The target is thioredoxin from a flatworm (Platyhelminthes), a redox protein with a reactive pair of cysteines. The site lies beside those cysteines, where an exposed tryptophan and nonpolar loop residues meet an acidic patch. The binder is a 64-residue helical minibinder.

Target sequence: MALLIRCVLISRKKFEITFNFLLSEMPIQPVAIRFINSVWRTSRISQFHLHHLSSTRPECGITNIQDAVDFQNRVLKNSAPVLVDFHATWCTPCKLLGPRLEAVMQTHMKSVLLARVDIDKNDELAAKYEISAVPTVIAMKNGQEISRFTGLKEKEFIEKVIASLTV

Starting binder: DDEILREYDEALGGHSPEISRRLRELAKDMGNAKNRKEYKRLRRLLKIAIRSYEVFLEEYAEKQ

In silico complex, binder last:
């Protein structure tokens, strides 16, 4: 039956959801219940974690990153795409790019995070991402760099960068 | 042939007042760095400031 093939499609999270679904459709023998419960007890994922997986919404919109811990929590752990804008107060092109990024963001406020990082306050982040000039924008997805650009860019270019994140 | 660069420098006041102040601050602070970690941090920031200015001038020259 085509339903037996469903057990082969496994990511770790998908396996656990699929496993619960299969348990609900099969007649269960007393021995099978004990075996299944034993597997669940050794799993690193509890029932509470499973029903909470879809209830959190990723942060989107526009924000300023305060420090490396803030970056870890709001950028690297974010399931939404993130544009990371490395800038400085002395940087004249940054003063032009910033408002342009914010204007582009007006149609992406619910789907993308724009995270602004001041390099003078966050030099270790600038070093980690090998920032050689400002402005530099890094497009990130699932904590991984997808692309970057340096210098002043037009709105159409920025829209293409955002589009590349929503494949 | 330096007219564009001179015009750009004049529009920025030879340099932007803000970038010129920042470069002088960084150079002074590097001379007074308390330890190697602070010196490396200041050197990195200085390199970024200089390179950012160069990128800006290059982009300006390309757009005409």
């Amino acid at each position: 039956m085509a339903l037996l093939i469903r057990c082969v499609l496994i990511s770790r999270k998908k396996f656990e959801i699929t496993f619960n679904f299969l348990l609900s459709e099969m007649p269960i023998q007393p021995v099978a219940i004990r075996f299944i419960n034993s597997v669940w007890r050794t799993s690193r994922i509890s029932q509470f974690h499973l029903h909470h997986l879809s209830s959190t919404r990723p942060e989107c919109g526009i924000t300023n990153i305060q420090d490396a811990v803030d970056f870890q929590n709001r950028v690297l752990k974010n399931s939404a795409p993130v544009l990371v804008d490395f800038h400085a107060t002395w940087c004249t092109p940054c003063k032009l790019l910033g408002p342009r990024l914010e204007a582009v963001m007006q149609t992406h406020m619910k789907s993308v995070l724009l995270a602004r990082v001041d390099i003078d306050k966050n030099d270790e982040l600038a070093a980690k991402y090998e920032i050689s000039a400002v402005p530099t924008v890094i497009a990130m997805k699932n904590g991984q760099e997808i692309s970057r650009f340096t210098g002043l860019k037009e709105k159409e270019f920025i829209e293409k960068v955002i589009a590349s994140l929503t494949v | 042939d330096d007219e564009i660069l001179r015009e750009y420098d004049e529009a920025l006041g030879g340099h932007s007042p803000e970038i010129s102040r920042r470069l002088r601050e960084l150079a002074k602070d590097m001379g007074n760095a308390k330890n190697r970690k602070e010196y490396k941090r200041l050197r990195r920031l200085l390199k970024i400031a200089i390179r950012s200015y160069e990128v800006f001038l290059e982009e300006y020259a390309e757009k005409q």

All structures and binding changes here are computed by a prediction model, not measured. Each mutant is built from the reference, the best design so far, and replaces it only by improving on it. Substitutions are always in the binder, and the residues they contact belong to the target.

Problem: What do isoleucine in place of Leu45 and leucine in place of Ala49, both in helix 2, do to the complex's predicted strength?

Solution: They weaken it. Leu49 still rests on Trp90, but position 45 trades nonpolar Ile119 for acidic Asp120, a poorer partner for a hydrocarbon. The binder shifts, and its Arg41 loses a salt bridge to Asp123.

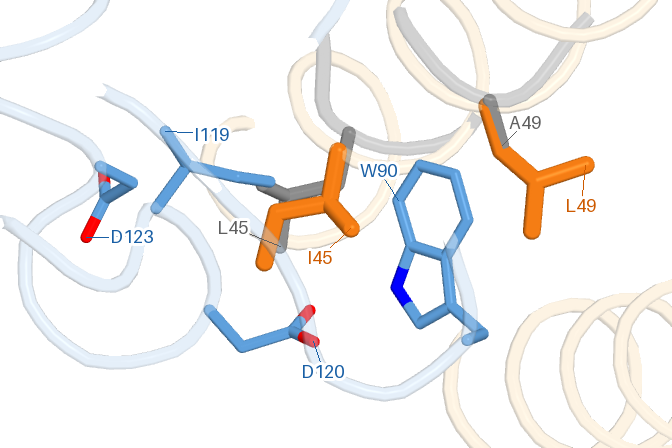
Isoleucine in place of Leu45 and leucine in place of Ala49, with old side chains gray, new ones orange, and target Trp90, Ile119, Asp120 and Asp123 blue. These views use one predicted model apiece and draw its polar contacts as dashes; the text follows the consensus of the predictions, so the two can differ.

Problem: Would lysine in place of Ser52 and isoleucine in place of Phe56, in helix 2, improve predicted binding?

Solution: No, a large setback, with no reliable placement of the binder. Ser52 fits against Trp90, Ala133 and Val134, hydrogen bonding to Val134's backbone, while Phe56 covers Pro93. A long, charged lysine probably cannot fit there, though either substitution could be responsible.

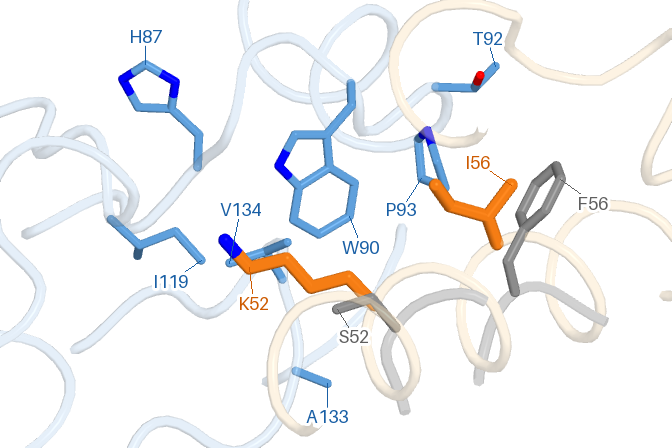
Lysine in place of Ser52 and isoleucine in place of Phe56, laid onto the earlier pose near target Trp90, Pro93, Ala133 and Val134.

Problem: Is the mutant with glutamate in place of both Leu45 and Lys63 predicted to be a better binder?

Solution: No, it is far poorer. Glu45 gives up packing on Ile119 and Asp123 and brings negative charge near Asp120, suggesting repulsion. The binder's Arg41 loses its salt bridge, and position 63 loses its faint contact with Leu152 and Glu154.

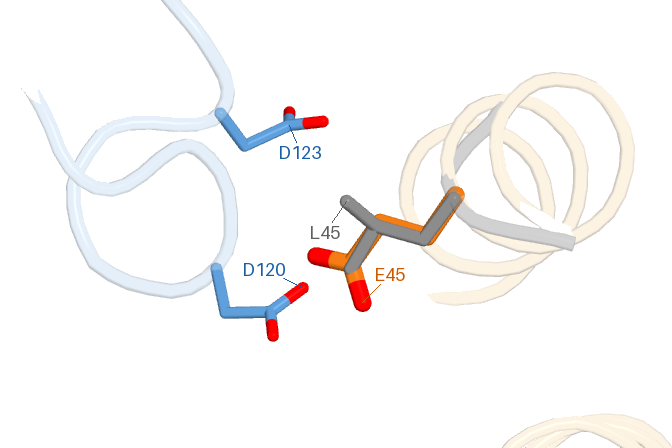
Glutamate in place of Leu45 near target Asp120 and Asp123, with the old binder laid onto the new pose.

Problem: True or false: methionine in place of Ile19, phenylalanine in place of Leu45 and arginine in place of Val55 loosen predicted binding.

Solution: True. Met19, in helix 1, stays on Trp90, and Arg55 gains a hydrogen bond to Thr150's backbone. But Phe45 leaves Ile119 and lies against Asp120 and Asp123, and that lost nonpolar packing may outweigh the gain.

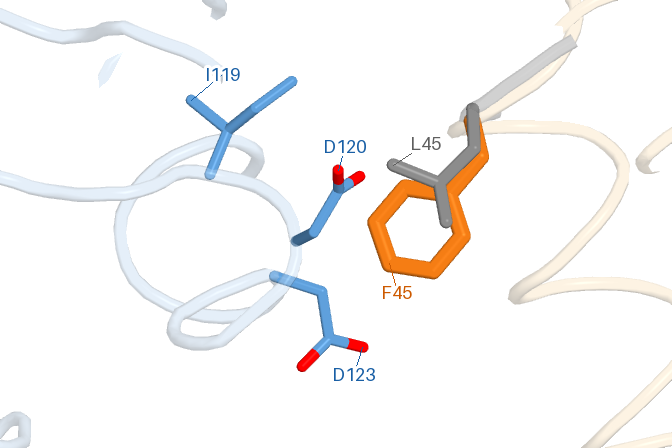
Phenylalanine in place of Leu45 near target Ile119, Asp120 and Asp123, with the old binder laid onto the new pose.

Problem: How do phenylalanine in place of Ile48 and glutamine in place of Glu59, in helix 2, affect predicted strength?

Solution: They weaken it greatly. Ile48 nestles among Ile119 and residues 131 to 134. The bulkier ring reaches Ala126 but abandons Ala133 and Val134, suggesting a poor fit. Gln59 keeps the hydrogen bond to Leu152's backbone and adds one to Thr150's, so it seems the less likely cause.

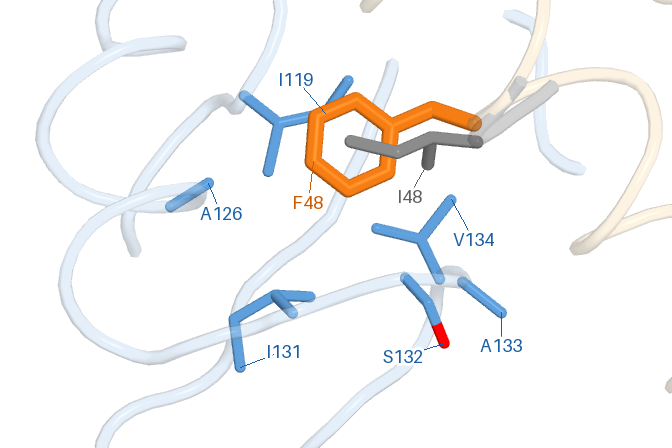
Phenylalanine in place of Ile48 among target Ile119, Ala126, Ile131, Ser132, Ala133 and Val134.

Problem: Would serine in place of Ala11 and alanine in place of Pro17, in helix 1, improve predicted binding?

Solution: Yes, and this mutant becomes the reference. Ser11 gains contact with Thr92, while position 17 stays off the target. The binder resettles, bringing its Asp1 to Glu154 and its Ile4 to Leu152, although its Glu18 and Arg41 lose salt bridges. Removing proline may ease the helix, but neither substitution is tested alone.

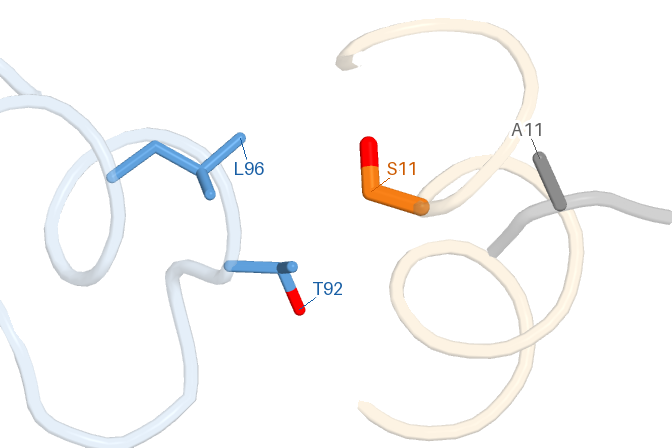
Serine in place of Ala11 near target Thr92 and Leu96, with the old binder laid onto the new pose.

Problem: Do arginine in place of Glu18, in helix 1, and glycine in place of Ala49 make a better predicted binder?

Solution: No, a poorer one. Arg18 stays on Trp90 and adds a hydrogen bond to Thr92, and the binder's Arg41 regains its salt bridge. Gly49, however, only grazes Trp90. Lost packing and glycine's tendency to loosen helices may explain the decline.

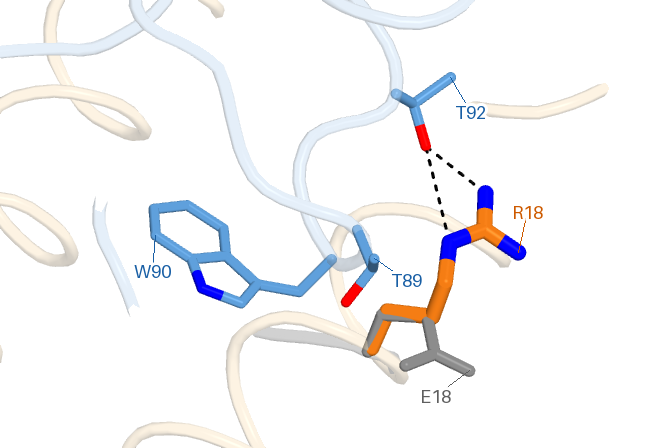
Arginine in place of Glu18 near target Thr89, Trp90 and Thr92, with the old binder laid onto the new pose.

Problem: True or false: with leucine in place of Glu18 and methionine in place of Glu59, the binder is predicted to hold less tightly.

Solution: True. Leu18 lies on Trp90 as glutamate does, and position 59 still only brushes Gly151 and Leu152. These nearly unchanged contacts do not explain the loss.

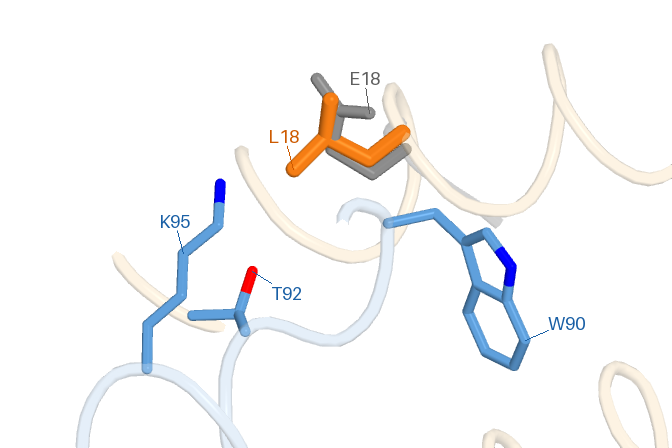
Leucine in place of Glu18 near target Trp90, Thr92 and Lys95.

Problem: What do phenylalanine in place of His15, in helix 1, and tyrosine in place of Arg41, in helix 2, do to predicted strength?

Solution: They strengthen it, and both enter the reference. His15 contacts Cys91, Thr92 and Pro93; Phe15 gives up a hydrogen bond to Thr92's backbone but extends that packing to Trp90. Tyr41 lies on Asp123, as arginine does. The nonpolar ring at 15 is the likelier contributor, though it is not isolated.

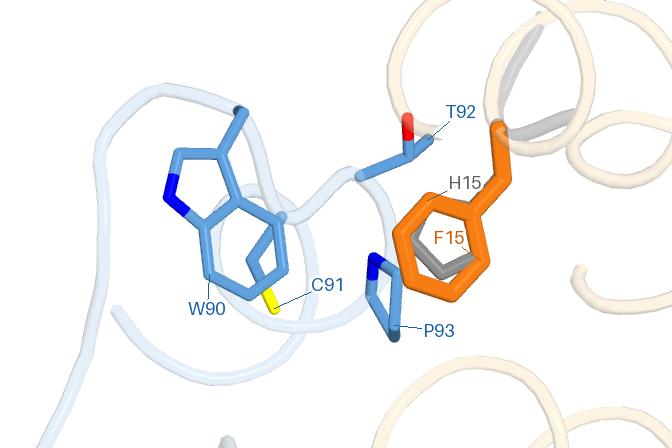
Phenylalanine in place of His15 near target Trp90, Cys91, Thr92 and Pro93, with the old binder laid onto the new pose.

Problem: Would glycine in place of Leu12, in helix 1, and leucine in place of Glu54, in helix 2, be a predicted improvement?

Solution: No, a setback. Neither position holds the target before or after, so the effect is probably indirect, perhaps through glycine destabilizing its helix. The binder shifts, gaining contacts near Gly151 but pulling its Ile4 off Glu154 and its Tyr8 off Leu152.

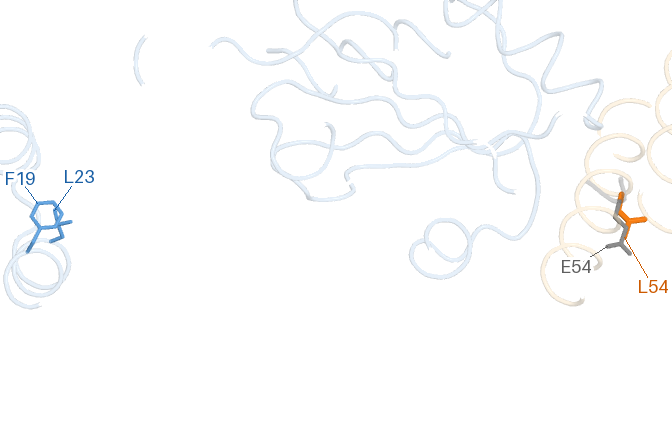
Leucine in place of Glu54, shown with target Phe19 and Leu23.

Problem: Is the mutant with leucine in place of both Ile4, in helix 1, and Ala49 predicted to bind better?

Solution: No, it is on par with the reference. Position 4 still meets Glu154 and position 49 still meets Trp90, so both spots appear to accept these alternative hydrocarbons. Neither substitution is adopted here.

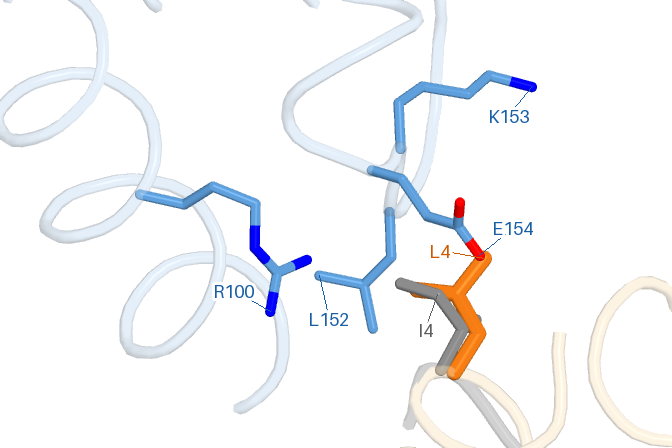
Leucine in place of Ile4 near target Leu152 and Glu154, with the old binder laid onto the new pose.

Problem: True or false: histidine in place of Tyr8, isoleucine in place of Leu45 and lysine in place of Leu46 loosen predicted binding.

Solution: False; it is roughly equal, and the reference stays. His8 keeps a ring against Leu152, and position 46 remains off the target. Ile45 retains Ile119 this time, suggesting that the contact matters more than which of the two isomers makes it.

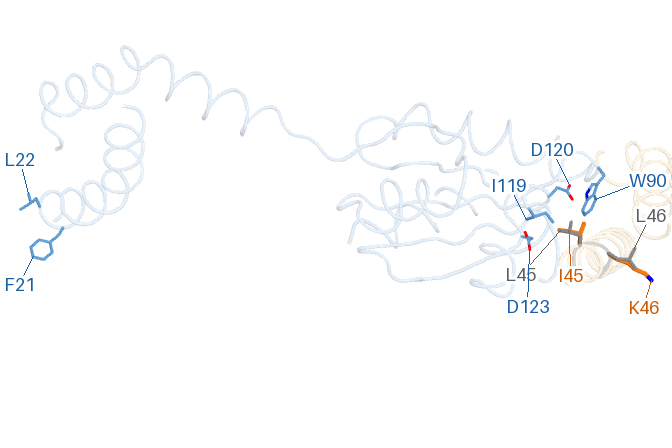
Isoleucine in place of Leu45 and lysine in place of Leu46, shown with target Trp90, Ile119, Asp120 and Asp123.

Problem: How do leucine in place of Ile4, arginine in place of Tyr41 and leucine in place of Ala49 affect predicted strength?

Solution: They strengthen it, giving a new reference. The leucines keep their positions' contacts with Glu154 and Trp90. Where tyrosine merely lies on Asp123, Arg41 adds a salt bridge to it and a hydrogen bond to Asp120's backbone. The same leucines make no notable difference without arginine, which points to its positive charge suiting the acidic patch.

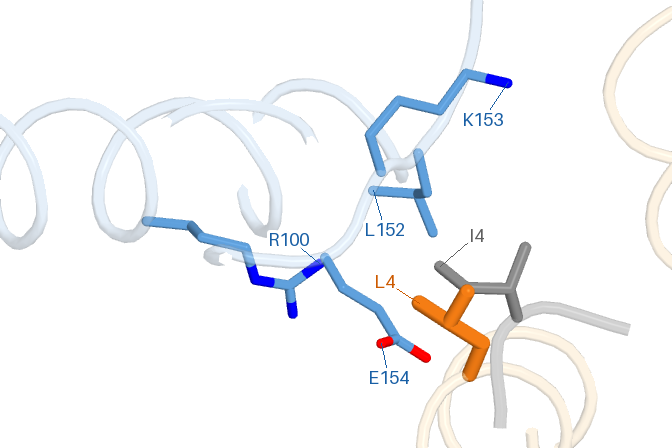
Leucine in place of Ile4 near target Arg100, Leu152, Lys153 and Glu154.

Problem: Would asparagine in place of Phe15 and lysine in place of Ser20, in helix 1, improve predicted binding?

Solution: No, a setback. Small, polar Asn15 keeps Thr92 but lets go of Trp90, Cys91 and Pro93, and the binder's Glu7 leaves Leu96. Position 20 loses only a glancing contact with Met1, so the missing ring is the likelier cause.

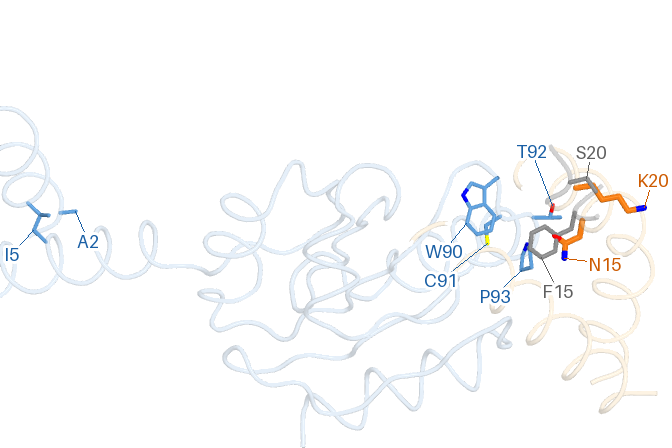
Asparagine in place of Phe15 and lysine in place of Ser20, shown with target Ile5, Trp90, Cys91, Thr92 and Pro93.

Problem: Do valine in place of Phe15 and serine in place of Glu58, in helix 2, make a better predicted binder?

Solution: No, a far poorer one. Valine is nonpolar but reaches only Thr92, suggesting that size matters here. Ser58 also forfeits the salt bridge to the target's Arg12, so both substitutions may contribute.

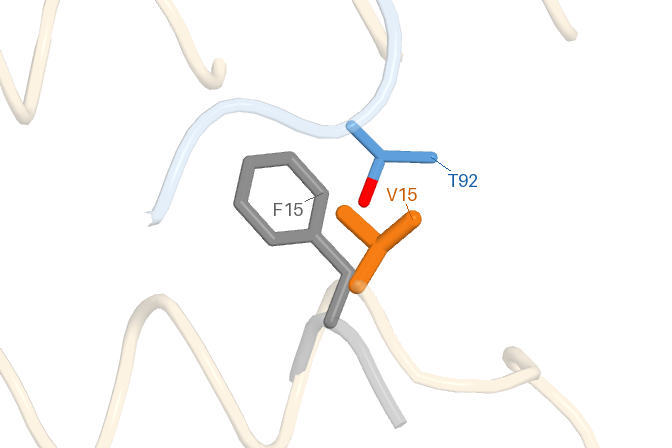
Valine in place of Phe15 beside target Thr92, with the old binder laid onto the new pose.

Problem: True or false: alanine in place of Phe15 and proline in place of Glu58 loosen predicted binding.

Solution: True, by a wide margin. Ala15 scarcely reaches even Thr92. Pro58 loses the salt bridge to the target's Arg12 and may distort helix 2. The shifted binder also loses packing on Leu96, Val134 and Glu154.

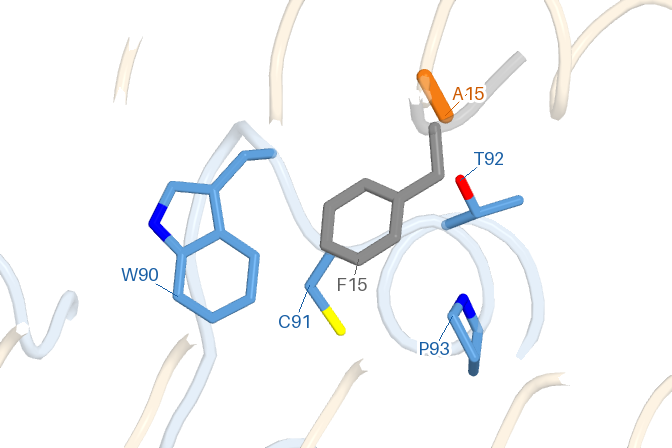
Alanine in place of Phe15 near target Trp90, Cys91, Thr92 and Pro93.

Problem: What do glutamine in place of Arg21 and leucine in place of Arg24, in helix 1, do to predicted strength?

Solution: Nothing notable, so the reference stands. Arg21 only skims Trp90, and Arg24 and both replacements have no lasting target contact. The binder's Glu18 gains a salt bridge to Lys95 without evident benefit.

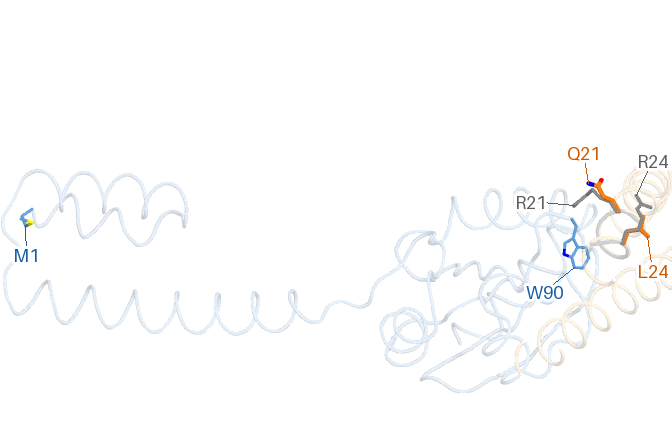
Glutamine in place of Arg21 and leucine in place of Arg24, shown with target Met1 and Trp90.

Problem: Would glutamate in place of Leu4, asparagine in place of Tyr8 and isoleucine in place of Val55 improve predicted binding?

Solution: No, a setback. Glu4 leaves Glu154, possibly repelled, and the shorter Asn8 leaves Leu152. The binder's Glu7 loses both Leu96 and its salt bridge to Arg100, suggesting that this end of helix 1 lifts away. Ile55, like valine, makes only light contact around Ala133 and Thr150.

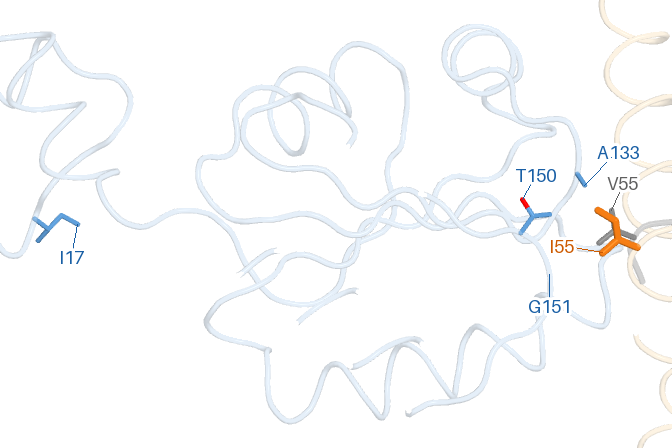
Isoleucine in place of Val55 near target Ala133, Thr150 and Gly151.

The best design overall is the mutant that restores Arg41. It differs from the start by carrying Leu4, Ser11, Phe15, Ala17 and Leu49, and is predicted to bind far better, with a confidently modelled interface.

Final binder: DDELLREYDESLGGFSAEISRRLRELAKDMGNAKNRKEYKRLRRLLKILIRSYEVFLEEYAEKQ

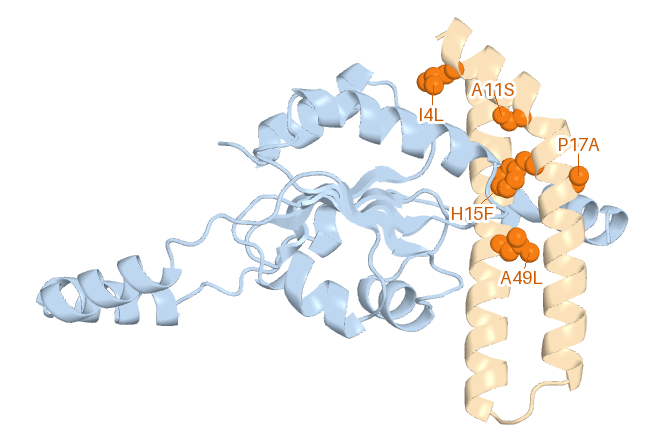
The whole final complex, with the target pale blue, the binder pale orange and side chains that differ from the start as orange spheres.

The predictions favor a binder that surrounds the target's Trp90. Helix 1 supplies Glu18, Ile19, Arg22 and a large aromatic ring at position 15, which spans Trp90 through Pro93. Helix 2 supplies alanine or leucine at 49 and a small hydrogen-bonding serine at 52, with Phe56 on nearby Pro93. Branched hydrocarbons suit binder positions 45 and 48, reaching Ile119 and, from 48, the loop around Ala133.

Around this core, the predictions favor complementary charges: binder Arg22, Arg41 and Arg44 at the target's Asp120 and Asp123, binder Glu7 at Arg100, and binder Glu58 at Arg12. A hydrocarbon at binder position 4 and a ring at 8 accompany contact with Glu154 and Leu152.

They disfavor small side chains at 15, acids at 4 or 45, phenylalanine at 45 or 48, lysine at 52, and glycine or proline within the helices, although each is tested only alongside other substitutions.